Biochemist: The target is a bacterial DUF1488 domain-containing protein: MSQFIGAFEVTSKLTGQTYPCRFSHMWNGIATRHADTIDTKFFVDGQALVVGLAHTAFVKFREKTGRDLTDREASFVAAEYLRERLEEADVRPLYDVAHNDVLRLITQVGIK

The starting design is a 91-residue minibinder: SSEREMEEFVEKAVVVKEELGGIRPEEREKAREYYRRVYRKASRNPEYLRFLRREIDAYYENLMAGVDPNEIWAKYGRALYREYYERFLGQ

Modelled complex:
Amino acid sequence: MSQFIGAFEVTSKLTGQTYPCRFSHMWNGIATRHADTIDTKFFVDGQALVVGLAHTAFVKFREKTGRDLTDREASFVAAEYLRERLEEADVRPLYDVAHNDVLRLITQVGIK
Amino acid sequence: SSEREMEEFVEKAVVVKEELGGIRPEEREKAREYYRRVYRKASRNPEYLRFLRREIDAYYENLMAGVDPNEIWAKYGRALYREYYERFLGQ
């Protein structure tokens, strides 16, 4: 079983363009941009993009469930946000995923 | 010496940022200036500055040793963000 989400593909609803995507790694956003986030790097059509997940949502998840979101699960949450953005042709070098969006995506990808 | 300590931190932080998140070549000096501001603000709280330097040193040393970033996260990064939250943000 892979430790993280691997490669996937997104097709834009607006342009029909297909983006080959793959997960690279994660780190804390404090180290690189002084943000209270868990940052993830993806390569999208060979271009490096960062998806940052608001850390407070991880805390809330732990409060609600009694367990930590795993690294694997976090990678799926970040990928789902990226998928939503690429479907709308919204390509950016950095996406900041706010607390409520992280919580919504946890539910959306089936994490309990 | 304070200036020297800041510039040492800045150089390590820029390398860490480049290795983890990436820096466009034309933005490298902008990143240095950003980290100078981070250092100066953090120095208002010596305990926080020590934490931040420890975090950057951990990433820098392991990245320069060729350690996979996901391994750095698993061994150090996850624990560091928990400490950050418990000591500095949650208080």

Where do they meet?

Structural biologist: The helical binder covers the target's Phe23 to Ile38, a stretch of strand, helix and loop, along with neighbors including Lys41, His55 and Asp71. All structures and binding changes here are computed predictions, not measurements.

Biochemist: The start is our first reference. Its loop residue Gly21 only grazes target Trp27, Lys41 and Val50. How does G21P alter the interaction?

Structural biologist: The predicted interaction is enhanced, and this candidate becomes the reference. Pro21 rests against target Trp27 and Thr32, and its backbone hydrogen-bonds to Lys41. The ring probably adds nonpolar contact while stiffening the loop.

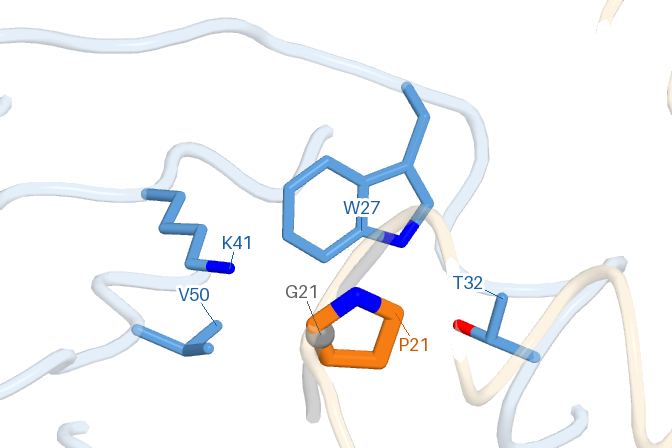
G21P beside target Trp27, Thr32, Lys41 and Val50, with the old residue gray, the new orange and the target blue. These views use one predicted model apiece and draw its polar contacts as dashes; some don't hold up in repeat predictions, and the text doesn't count them.

Biochemist: Binder Ile56 and Tyr59 in helix 3 meet target Ala31. Tyr59 and helix 4's Trp73 contact target Trp27 and Asn28, with Trp73 also reaching Met26, Ile38 and Asp71. Would I56V+Y59H+W73I bind less well than the reference?

Structural biologist: Yes, far less well in the prediction. No reliable pose emerges, so the new contacts are unknown. Shrinking three side chains probably removes too much packing, though I can't apportion the blame.

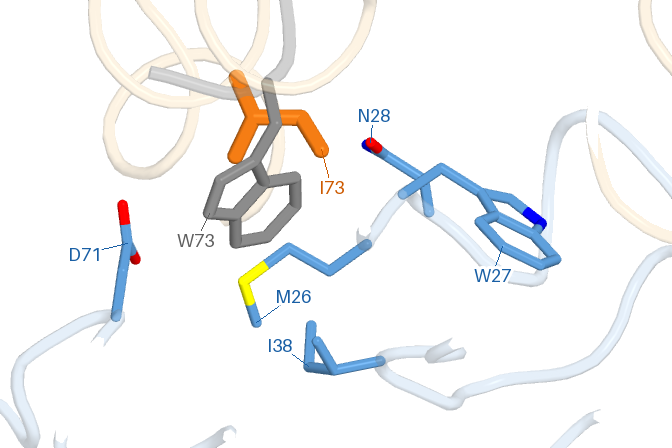
W73I laid onto the earlier design's pose, with target Met26, Trp27, Asn28, Ile38 and Asp71.

Biochemist: Binder Glu19 in helix 1 brushes target His25, Tyr48 in helix 3 hydrogen-bonds to His34, and Arg78 in helix 4 forms a salt bridge with Asp71. If I drop E19L+Y48F+R78K, would I miss a better binder?

Structural biologist: Yes, keep it; it is predicted to bind better and becomes the reference. Leu19 remains marginal, Phe48 lies against target His34 without the hydrogen bond, and Lys78 retains the salt bridge. Binder Tyr34, Tyr35 and Gln91 gain hydrogen bonds, suggesting a subtle resettling that no single change can claim.

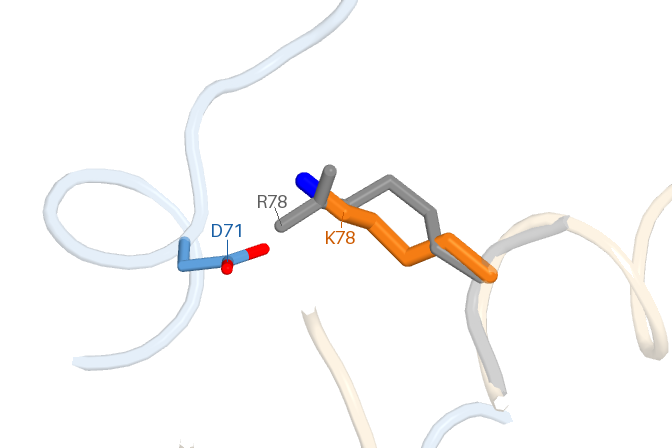
R78K beside target Asp71.

Biochemist: Binder Glu55 in helix 3 hydrogen-bonds to target Asn28 and touches Ala31. Does E55A help or hurt?

Structural biologist: It hurts predicted binding. Ala55 makes no lasting contact, probably because a methyl group is too short to reach this patch.

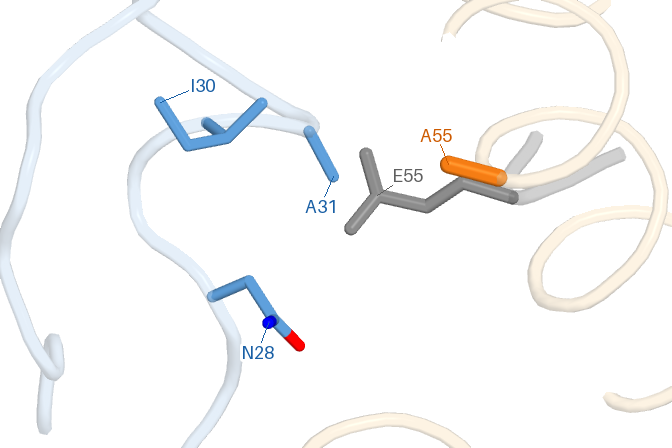
E55A with target Asn28, Ile30 and Ala31.

Biochemist: Binder Pro21 sits against target Trp27 and Thr32, Tyr34 in helix 2 bonds to the backbone of Arg33 and His34, and Phe48 touches His34. What does P21N+Y34I+F48A do to the interaction?

Structural biologist: The modelled interaction is greatly diminished. Asn21 preserves proline's contacts, but Ile34 and Ala48 lose their hold on the target. Removing both aromatics from the target's Arg33–His34 loop is a plausible cause, although losing proline's rigidity could contribute.

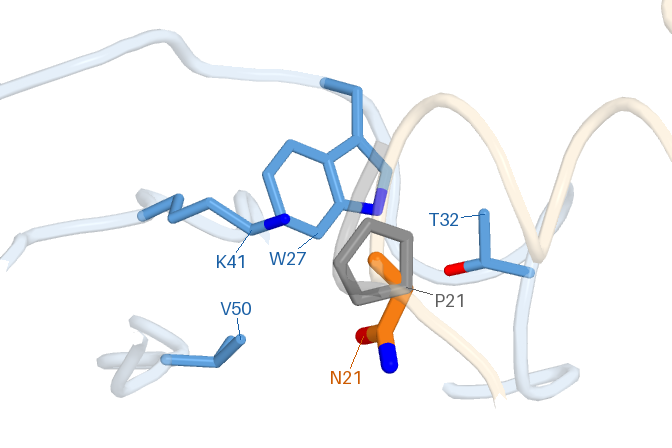
P21N with target Trp27, Thr32, Lys41 and Val50.

Biochemist: Binder Leu20 in helix 1 nestles against target Trp27 and Thr32, with backbone hydrogen bonds to His25 and Lys41. Would L20F bind less well?

Structural biologist: Yes, it is expected to bind much less well. Phe20 touches target His25, Trp27 and Thr32, but both hydrogen bonds vanish, and binder Pro21 and Tyr59 lose some packing. The larger ring seems to disturb the fit around it.

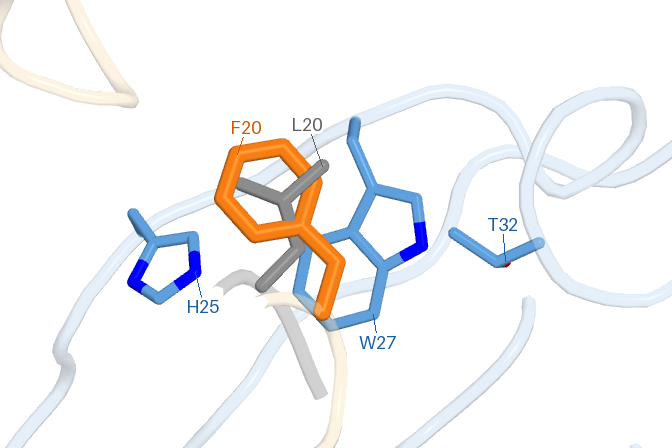
L20F with target His25, Trp27 and Thr32.

Biochemist: E55H+A74G replaces binder Glu55, the partner of target Asn28 and Ala31, and Ala74 in helix 4, which scarcely reaches target Asp71. Would skipping it mean missing a better binder?

Structural biologist: No, drop it; predicted binding declines. The binder's new His55 still bonds to target Asn28 and touches Ala31, while Gly74 has no stable contact. These contacts don't clearly explain the decline, though glycine may destabilize the helix.

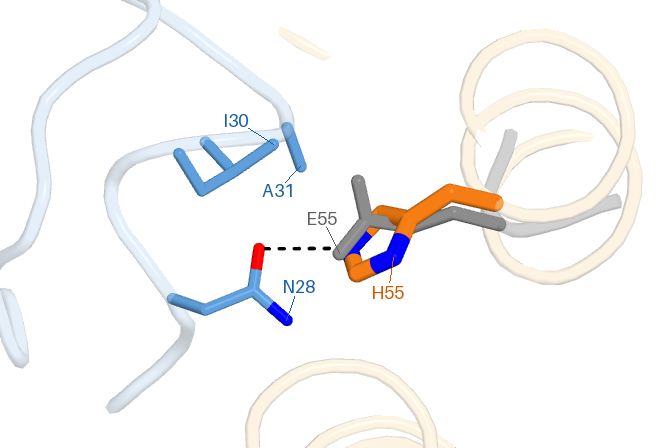
E55H with target Asn28, Ile30 and Ala31.

Biochemist: Binder Gly77 in helix 4 makes a backbone hydrogen bond to target Asn28. Does G77Q help or hurt?

Structural biologist: It hurts badly in the prediction. Gln77 loses that bond and hardly meets Asn28. Having no side chain here probably lets the helix approach closely enough to bond.

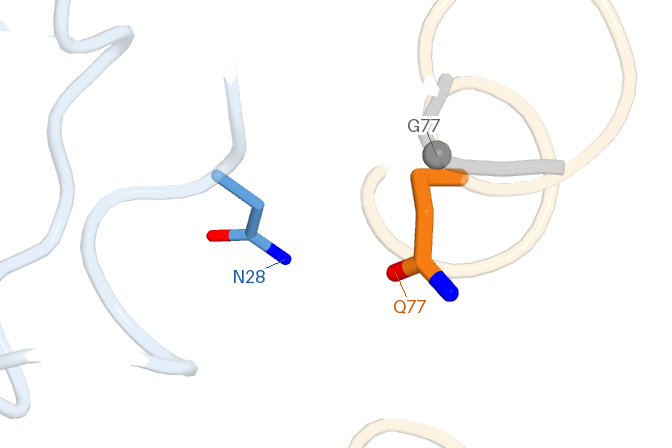
G77Q beside target Asn28.

Biochemist: Binder Glu55 bonds to target Asn28, while Tyr81 in helix 4 bonds to target Asp36 and leans on Ile38 and His55. How does E55L+Y81M alter the interaction?

Structural biologist: The computed interaction is enhanced, making this the reference. Both hydrogen bonds go, but Leu55 fits against target Asn28, Ile30 and Ala31, and Met81 against target Asn28, Thr37, Ile38 and His55. Broader nonpolar packing may outweigh the lost bonds, though neither change is isolated.

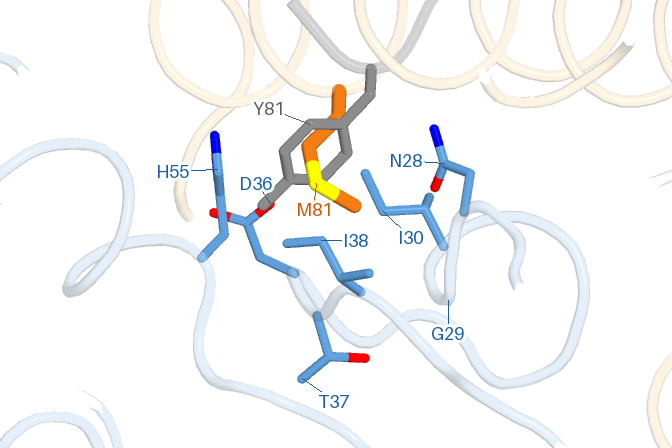
Y81M with target Asn28, Asp36, Thr37, Ile38 and His55.

Biochemist: Through their backbones, binder Leu20 bonds to target His25 and Lys41, and Gly77 to Asn28. Would L20I+G77L bind less well than this reference?

Structural biologist: Yes, predicted binding is far weaker. Ile20 keeps target His25 and Trp27 but loses Lys41 and Thr32, and Leu77 loses the Asn28 bond. Bulk at position 77 is again suspect, and isoleucine's branching near the backbone may add to the cost.

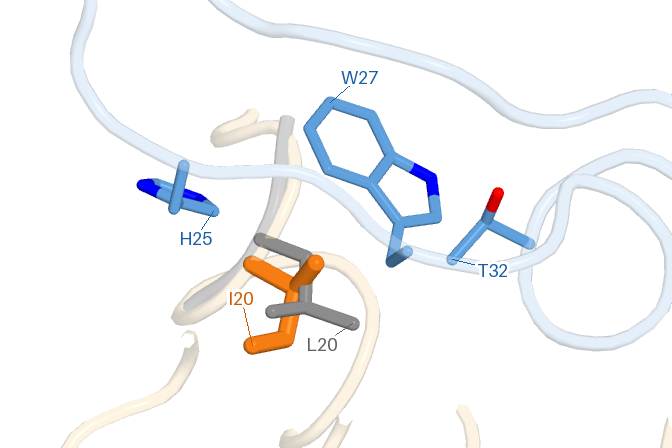
L20I with target His25, Trp27 and Thr32.

Biochemist: L20F+G22W+Y59V changes binder Leu20 and Tyr59, which both contact target Trp27, plus loop residue Gly22, which skims Lys41. I'm tempted to drop it. Would I lose a better binder?

Structural biologist: No, drop it; computed binding falls steeply, with no trustworthy pose to inspect. L20F is already costly alone, and removing the ring at position 59 may compound that.

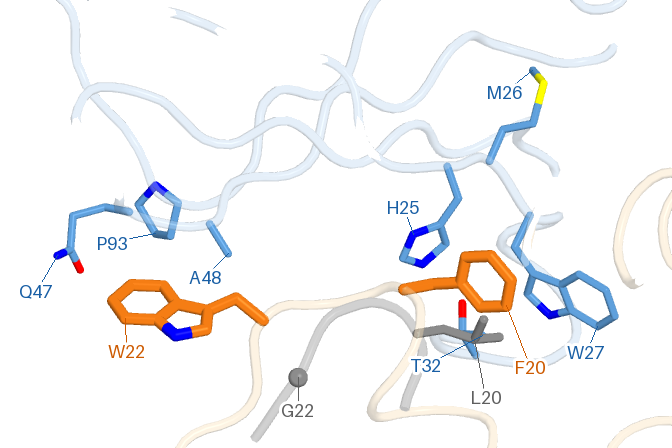
L20F and G22W with target residues including His25, Met26, Trp27 and Thr32.

Biochemist: Binder Tyr35 in helix 2 bonds to the backbone of target Ala31 and Thr32, and Met81 contacts target Asn28, Thr37, Ile38 and His55. Does Y35R+M81L help or hurt?

Structural biologist: Neither; predicted binding is about the same, so the reference stays. Arg35 keeps the Ala31 bond, and Leu81 packs much like methionine, exchanging target Thr37 for Asp36. Both seem adequate substitutes in combination.

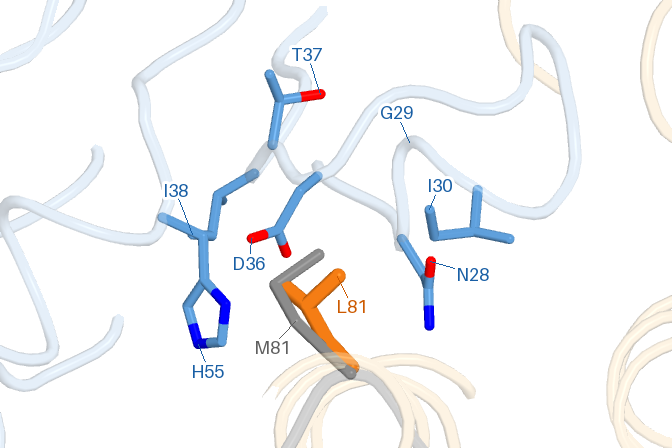
M81L with target Asn28, Asp36, Thr37, Ile38 and His55.

Biochemist: Besides making those bonds, binder Tyr35 rests on target Thr32. How does Y35F alone affect the interaction?

Structural biologist: It leaves the modelled interaction essentially unaltered and isn't carried forward. Phe35 still touches Thr32 but makes neither hydrogen bond. The hydroxyl apparently adds little, perhaps because bonding to the target only repays its loss of water.

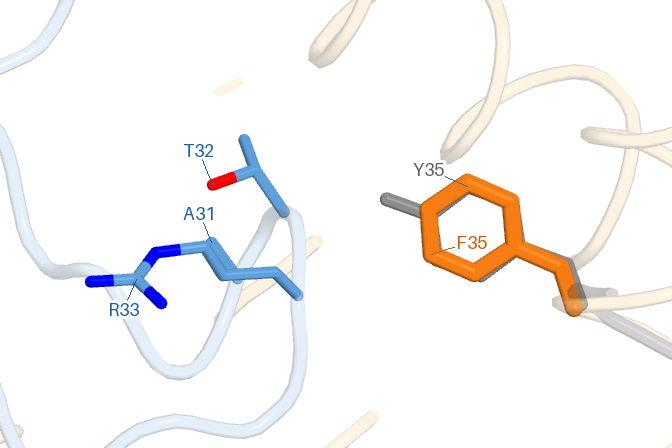
Y35F with target Ala31, Thr32 and Arg33.

Biochemist: Binder Tyr35 meets target Ala31 and Thr32, Pro69 in helix 4 touches His25, and Gly77 bonds to Asn28. Would Y35N+P69E+G77Y bind less well?

Structural biologist: Yes, far less well by prediction, and the pose is too uncertain to read. Tyrosine at position 77 probably obstructs the close approach, consistent with glutamine and leucine there, but the other changes may matter too.

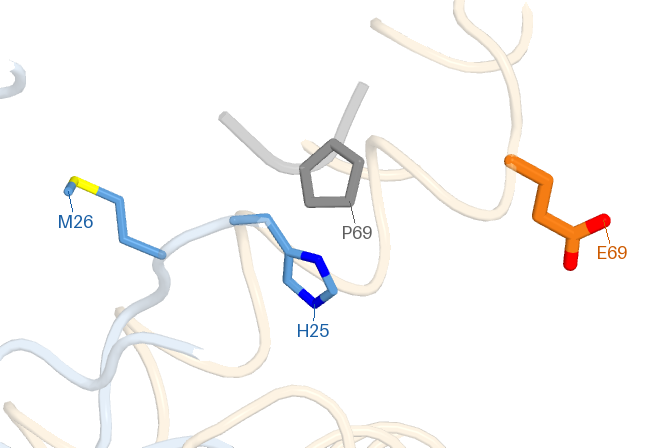
P69E laid onto the earlier design's pose, with target His25 and Met26.

Biochemist: Binder Arg82 in helix 4 forms a salt bridge with target Asp68. Would leaving R82G off the panel cost me a better binder?

Structural biologist: No, it is expected to bind about the same, and Arg82 stays. Gly82 has no persistent target contact, which suggests the bridge contributes little, as is common for charge pairs exposed to water.

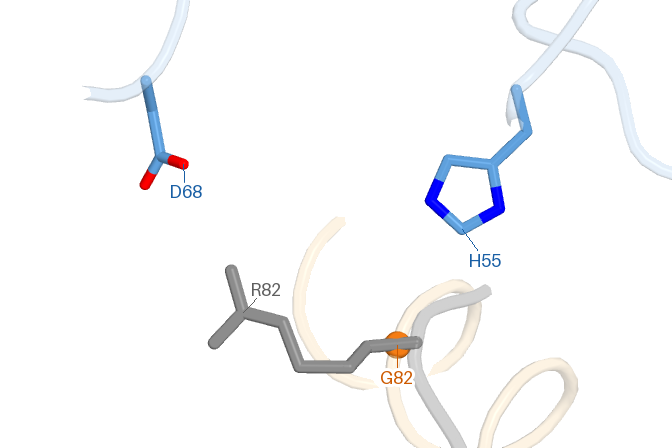
R82G with target His55 and Asp68.

Biochemist: Binder Lys17 in helix 1 bonds to the backbone of target Thr32, and Leu55 covers Asn28, Ile30 and Ala31. Does K17T+L55N help or hurt?

Structural biologist: Neither, according to the prediction, so the reference holds. Thr17 touches target Thr32, and Asn55 hydrogen-bonds to target Asn28. One position trades a bond for packing and the other does the reverse, so the effects may be small or may cancel.

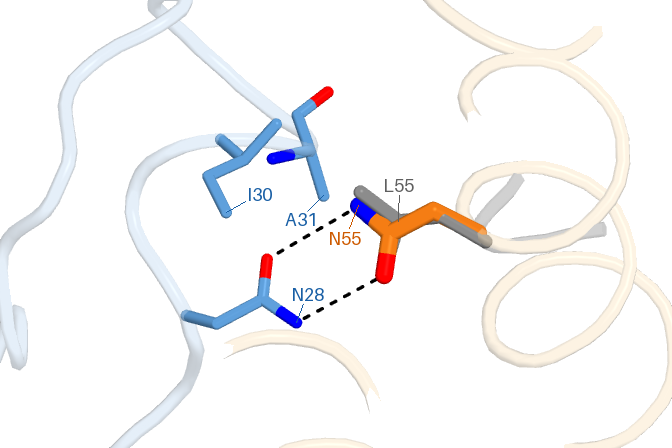
L55N with target Asn28, Ile30 and Ala31.

Biochemist: Which candidate ranks best overall?

Structural biologist: The one carrying E19L+G21P+Y48F+E55L+R78K+Y81M, which has a confidently modelled interface and is predicted to bind far better than the start: SSEREMEEFVEKAVVVKELLPGIRPEEREKAREYYRRVYRKASRNPEFLRFLRRLIDAYYENLMAGVDPNEIWAKYGKALMREYYERFLGQ

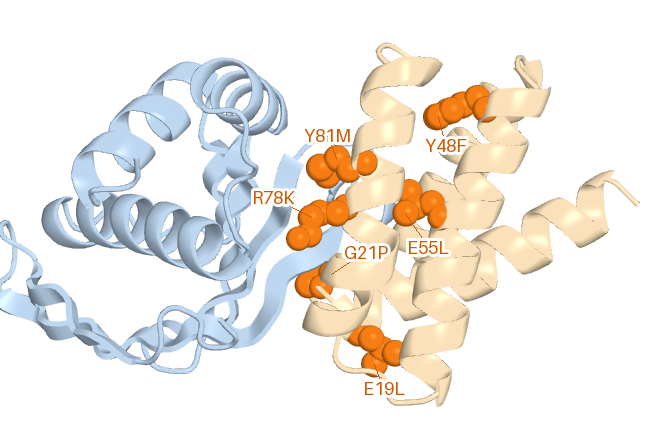
The final complex, with the target pale blue, the binder pale orange and side chains that differ from the start as orange spheres.

Biochemist: So what does this target want from a binder?

Structural biologist: The predictions favor a close fit around target Trp27, Asn28 and Thr32. On the binder, that means leucine at 20, proline at 21 and glycine at 77, each with its backbone placed to hydrogen-bond. They also favor keeping the rings of Tyr59 and Trp73 over that patch, and aromatics at 34 and 48 against the target's Arg33–His34 loop, although that evidence comes from combined changes.

Binder position 55 seems to need a side chain that reaches target Asn28. Leucine and asparagine both serve in their combinations, while the histidine candidate suggests that contact alone is no guarantee. Nonpolar methionine or leucine suits position 81, and the Tyr35 hydroxyl and Arg82 salt bridge look dispensable.

The predictions argue against a bulky side chain at 77, phenylalanine at 20, alanine at 55, and stripping several interface aromatics at once.